# Design review: a helical minibinder against an Actinokineospora isochorismatase

## The starting design and how it sat

The starting design was a 76-residue minibinder that laid its second and third helices against an isochorismatase of siderophore biosynthesis from Actinokineospora. All structures were computed, and each mutation's effect on binding was predicted rather than measured.

Target sequence, possibly a single domain of the protein: MTQPVADPYDMSAAAVLPERASSWSCRSDRALLLVHDLPAEIDTECAPLRDLAFNLDQLRETCHELGVPVARSSVRFEGGPGPGEHWLANLSADHFGGLRALLDSFGRDQLLLTGVRAHAACLMSAAGPALAGVQVFCVADAIVDRSLDEHRHSVRAAADHGATPITTGQVIGQLLGVLT

Starting binder: MSEEEKEEIEELAEELEEVLEEEENEEIKKKLRVFLRFFKRANRRDGRYAEEEFPLRKKQIEAFFRMLEEEEEEEE

On binder helix 2, Lys31, Val34 and Phe35 gathered around target Leu176, and Phe38 lay against target Gln58 and Ile172. Binder Arg37, Arg41 and the loop residue Arg45 formed salt bridges with target Glu65, Glu61 and Asp51, respectively. On helix 3, Tyr49 hydrogen-bonded to target Asn55 and Asp141, while the binder face from Leu56 to Phe64 covered the target's C-terminal stretch, from Gly169 to Leu179.

Each design was made from, and compared with, the best one so far, called the template.

## Helix 2 and its neighbours

The p.Phe38Met/p.Glu53Ile design ranked far worse than the start and could not be placed reliably on the target. It removed the aromatic ring lying on target Gln58 and Ile172, along with a negative charge close to target Asp141. Any relief of charge repulsion was apparently outweighed, perhaps by the loss of the ring.

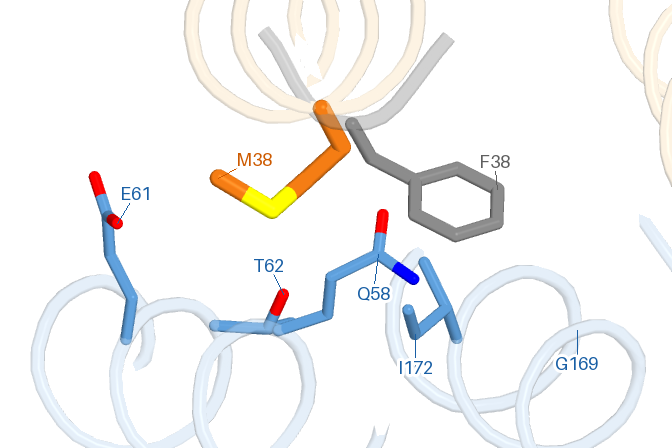
The p.Phe38Met site with target Gln58, Glu61 and Ile172, showing the old side chain in gray, the new one in orange and target residues in blue. The close-ups each come from a single predicted structure, whose polar contacts are dashed; only those that persist from model to model count as bonds in the text.

With p.Lys31Glu/p.Arg45Glu, the design also ranked far worse, and no dependable binding mode emerged. Binder Lys31 had rested on target Leu176, and Arg45 had paired with target Asp51 while lying against Phe54. A glutamate facing that aspartate would plausibly be repelled, although either charge reversal could have been responsible.

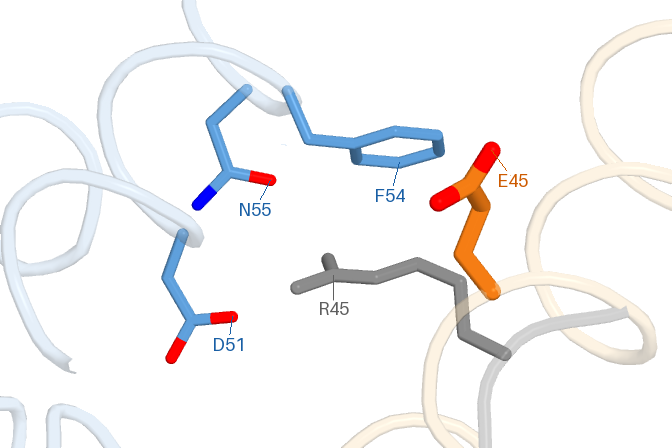
The p.Arg45Glu mutation overlaid on the template's pose, with target Asp51, Phe54 and Asn55.

Next came p.Lys31Ile/p.Val34Tyr, which ranked far worse. Binder Val34 had fitted among target Thr62, Glu65 and Leu176, sharing that leucine with binder Lys31. Tyrosine may have been too bulky for the space, but the placement was too uncertain to show it.

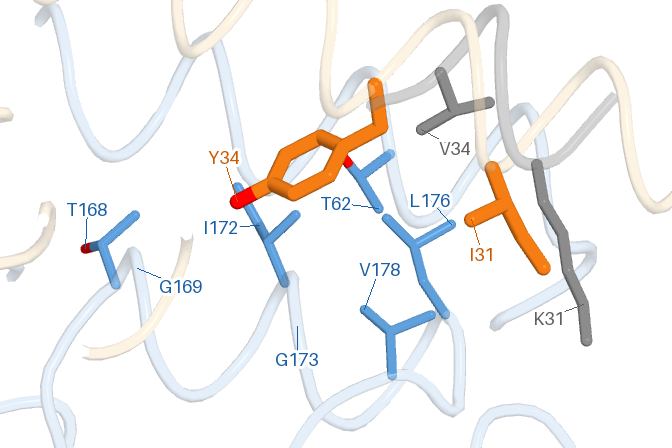
The p.Lys31Ile/p.Val34Tyr mutations overlaid on the template's pose, with target Thr62, Ile172 and Leu176.

The p.Arg41Gln/p.Arg48Gln design ranked worse. Binder Gln41 stayed on target Phe54 but traded the salt bridge to Glu61 for a hydrogen bond to Gln58, and binder position 48 lost a glancing contact with target Ser12. Binder Arg37 switched from target Glu65 to Gln58 and Thr62, while binder Lys30 lost its bond to the Glu65 backbone. The cost could not be assigned to any one of these shifts.

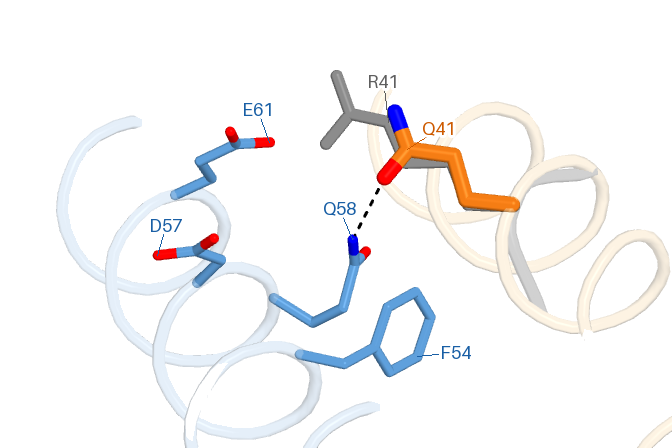
The p.Arg41Gln site with target Phe54, Gln58 and Glu61.

Combining p.Lys30Glu/p.Arg41Leu gave a design that ranked far worse and had no trustworthy position on the target. Binder Lys30 had touched target Leu66 and bonded to the Glu65 backbone, where an acidic replacement might be repelled. Leucine at binder position 41 also offered no polar group to target Glu61 or Gln58.

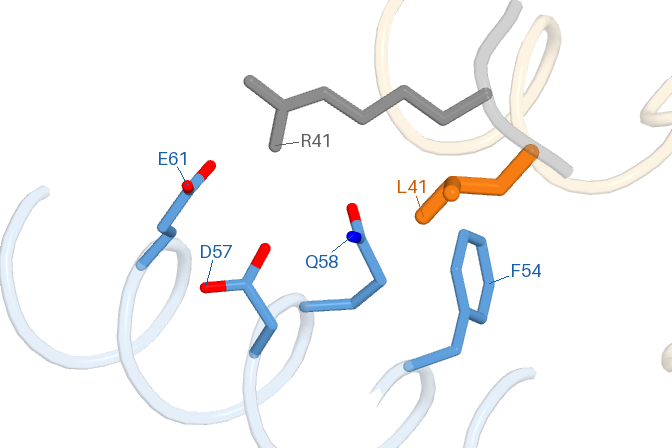
The p.Arg41Leu mutation overlaid on the template's pose, with target Phe54, Gln58 and Glu61.

## The loop and its flanking helices

The p.Lys31Met/p.Tyr49Val design ranked far worse, leaving the start as the template. Binder Tyr49 had lain against target Met11 and Ser12 and bonded to Asn55 and Asp141, a reach that valine lacks. The lysine beside target Leu176 was gone too, and without a reliable model of the complex neither loss could be singled out.

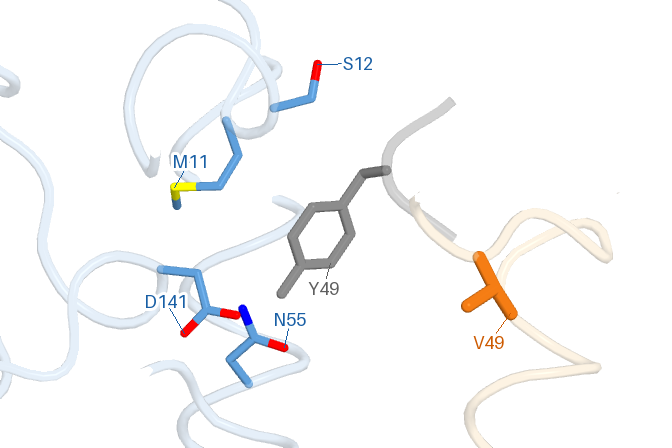
The p.Tyr49Val mutation overlaid on the template's pose, with target Met11, Ser12, Asn55 and Asp141.

With p.Arg45His/p.Phe64Leu, the design ranked better and became the template. Binder His45 replaced the salt bridge to target Asp51 with a hydrogen bond and lay against both Arg50 and Phe54. A compact, largely neutral ring may suit a site beside a target arginine. Binder Leu64 only grazed target Val178, whereas phenylalanine had covered both it and Leu176. Elsewhere, binder Arg33 gained a salt bridge to target Glu65, and binder Phe38 moved from target Ile172 to Phe54. The contacts pointed toward the histidine, but it was never tested alone.

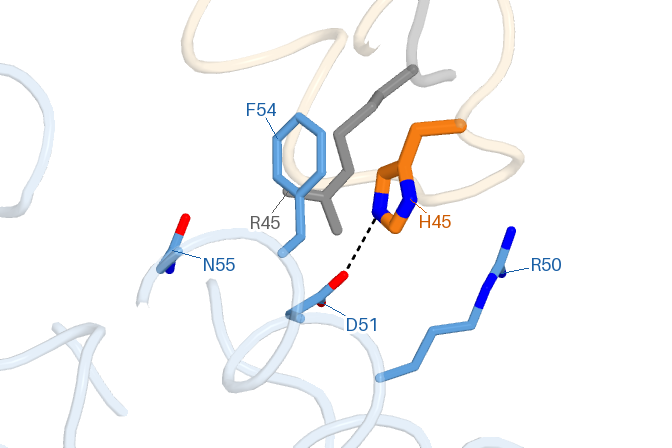
The p.Arg45His site with target Arg50, Asp51 and Phe54.

On this template, p.Phe38Met/p.Tyr49Asn ranked far worse. Binder Met38 kept target Gln58 and reached Glu61 but left Phe54. Binder Asn49 held none of the tyrosine's contacts with target Asp51, Phe54, Asn55 and Asp141, and the new salt bridge from binder Arg33 disappeared. Giving up both aromatic rings probably removed too much packing.

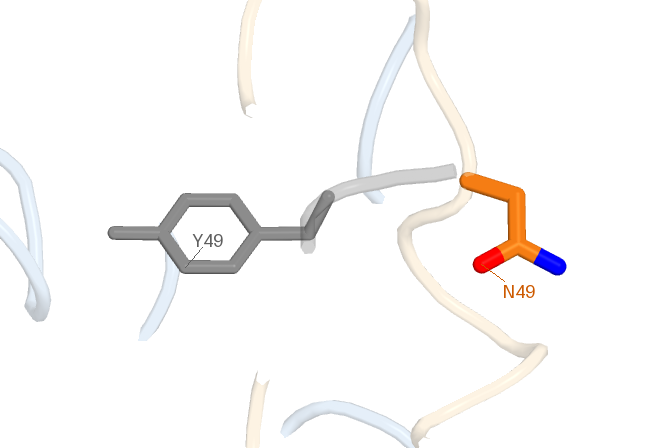
The p.Tyr49Asn site with the template overlaid on the new pose and no target residue within drawing range.

## Helix 3 and the target's C-terminal stretch

The p.Leu56Lys/p.Arg57Lys design ranked far worse. Binder Leu56 had covered target Gly169 and Gln170, where lysine found no lasting contact. Binder Lys57 merely brushed the surface, losing arginine's hydrogen bond to target Gln58. Glycine leaves a shallow patch on a helix, which a nonpolar side chain probably fills better than a charged one.

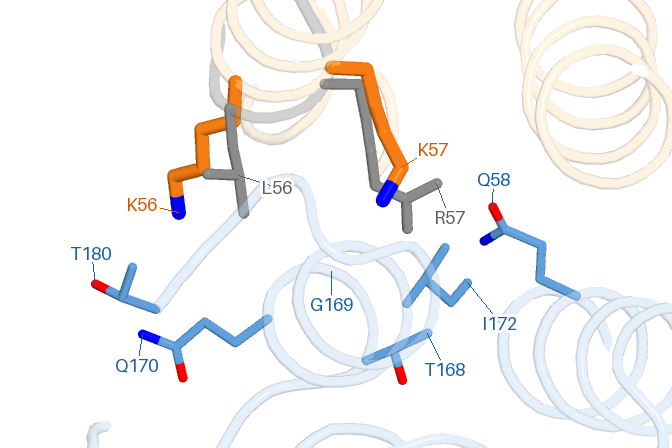
The p.Leu56Lys/p.Arg57Lys sites with target Gln58, Gly169, Gln170 and Ile172.

Introducing p.Leu56Thr/p.Leu64Tyr likewise produced a design that ranked far worse. Neither new side chain engaged the target steadily, so the packing on target Gly169 and Gln170 and the light touch on Val178 were lost. Threonine is shorter than leucine and less suited to helices, and either property might have contributed.

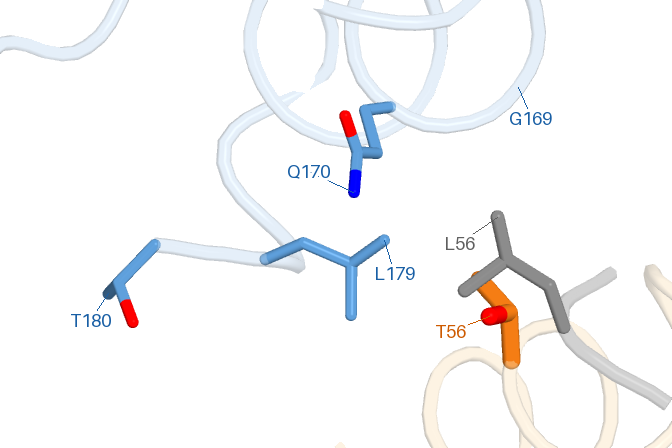
The p.Leu56Thr site with target Gly169, Gln170 and Leu179.

The p.Gln60Met/p.Leu68Ile design ranked better, and both mutations were carried forward. Binder Met60 gave up glutamine's hydrogen bond to the target Gly169 backbone and settled against Gly173, Val178 and Leu179. Binder Leu56 regained target Leu179, and binder Phe38 returned from target Phe54 to Ile172. Position 68 made no stable contact before or after, so nonpolar packing by methionine was the likelier explanation.

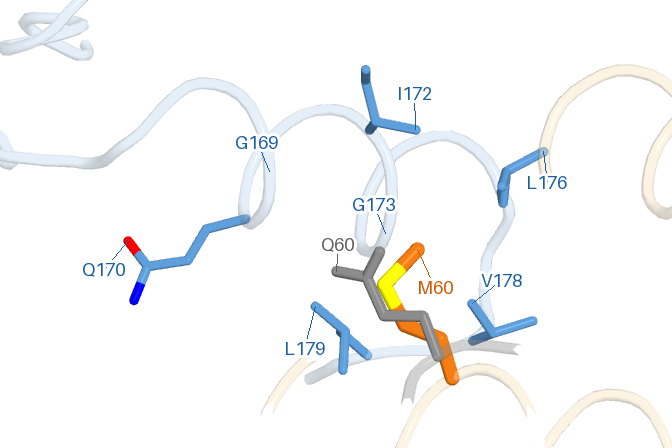
The p.Gln60Met site with target Gly169, Gly173, Val178 and Leu179.

## Around target Phe54 and Gln58

With p.Arg41Asp/p.Gly47Ser, the design ranked better and took over as the template. Binder Asp41 lost the salt bridge to target Glu61 but stayed against Phe54 and Gln58, hydrogen-bonding to the latter. Binder Ser47 added a bond to target Asp51 where glycine had made none. Binder Arg37 also bonded to target Gln58 and Thr62, and binder Ala42 met target Phe54. The Glu61 bridge was therefore dispensable here. Because the earlier Gln41 design had made similar bonds to Gln58, the difference may have lain in the serine or in the changed template.

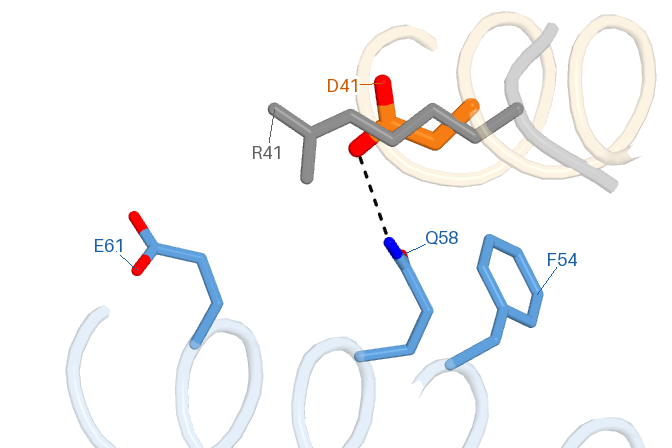
The p.Arg41Asp site with target Phe54, Gln58 and Glu61.

The p.Ala42Val/p.Asp46Lys design ranked about the same and was not kept. Valine touched target Phe54 as alanine had. Binder position 46 lost its backbone hydrogen bond to target Arg50, but binder His45 picked one up, suggesting that the loop could compensate.

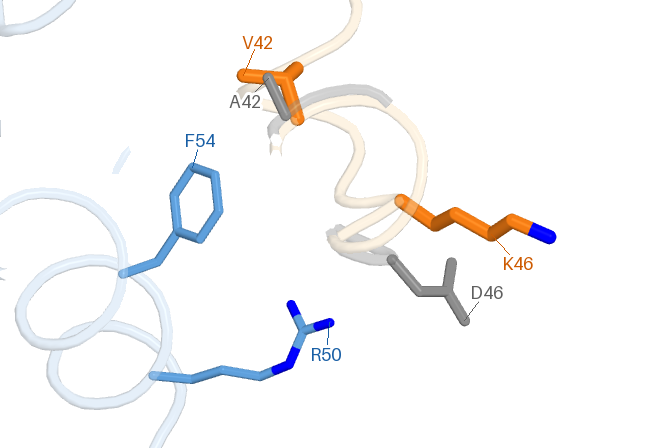
The p.Ala42Val/p.Asp46Lys sites with target Arg50 and Phe54.

Pairing p.Lys31Thr/p.Phe38Met gave a design that ranked far worse. Binder Thr31 still touched target Leu176 but lacked lysine's hydrogen bond to its backbone. Binder Met38 retained target Gln58 and Ile172, yet the bonds from binder Arg37 and Asp41 to Gln58 were lost. The rigid ring may have supported its neighbours, though its effect could not be separated from the lysine's.

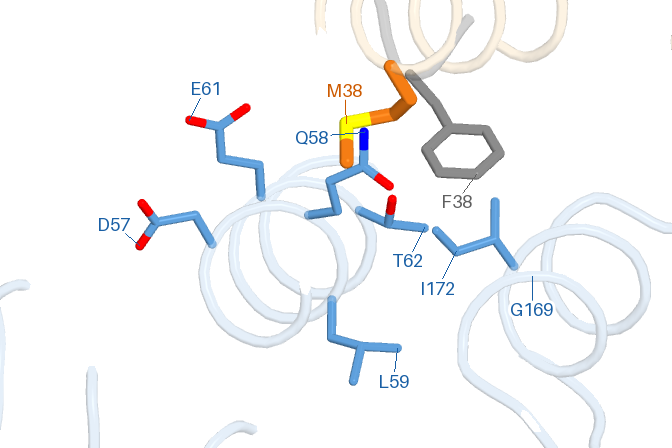
The p.Phe38Met site with target Gln58, Thr62 and Ile172.

The p.Asp46Phe/p.Tyr49Val design ranked about level with the template, which was retained. Binder Val49 lost the tyrosine's contacts with target Met11, Ser12, Asp51 and Asp141, while binder position 46 exchanged its backbone bond to target Arg50 for packing against Phe54. The new ring may have offset the old one, or the tyrosine may have mattered less than its contacts suggested.

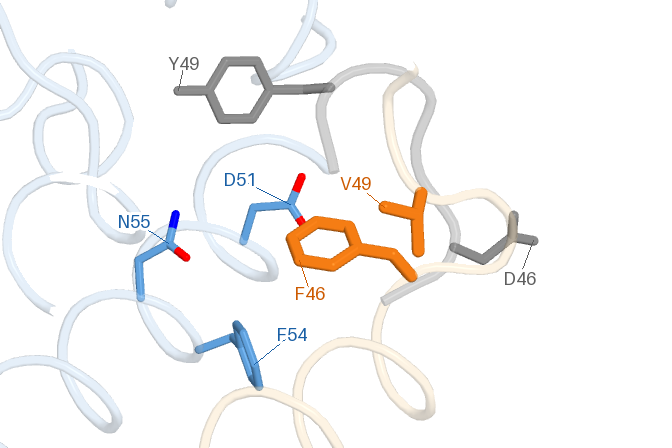
The p.Asp46Phe/p.Tyr49Val sites with the template overlaid on the new pose, beside target Asp51, Phe54 and Asn55.

## The whole interface

The best design overall was p.Arg41Asp/p.Arg45His/p.Gly47Ser/p.Gln60Met/p.Phe64Leu/p.Leu68Ile. It ranked far better than the start, and its interface was predicted with confidence.

Final binder: MSEEEKEEIEELAEELEEVLEEEENEEIKKKLRVFLRFFKDANRHDSRYAEEEFPLRKKMIEALFRMIEEEEEEEE

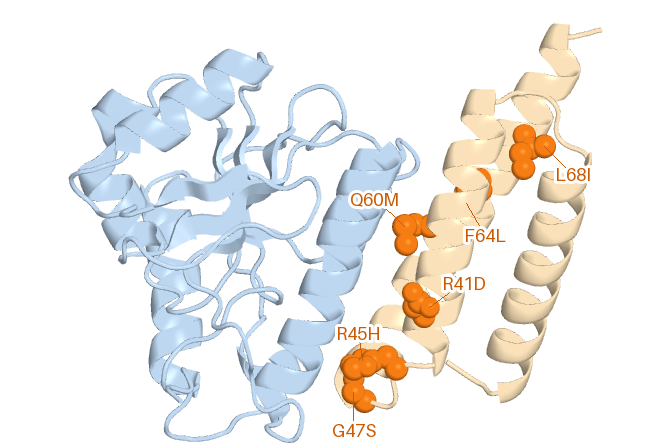
The final complex, with the target in pale blue, the binder in pale orange and side chains that differ from the start as orange spheres.

Mutations always came in pairs, so preferences at single positions remained inferences. The predictions favored nonpolar cover for the target's C-terminal stretch, supplied by binder Leu56 and Met60, with leucine sufficient at 64. On helix 2, they favored keeping Lys31 and a compact Val34 against target Leu176, and aromatic Phe38 against target Gln58 and Ile172. Around target Asp51, Phe54 and Gln58, they favored compact hydrogen-bonding residues, namely binder Asp41, His45 and Ser47. Binder positions 42 and 46 tolerated change, and Tyr49 was replaced without cost only alongside Phe46.

The predictions argued against methionine at binder position 38, lysine or threonine at 56, tyrosine at 34, glutamate at 30 or 45, and every replacement tried for Lys31. Each appeared only in designs that ranked far worse.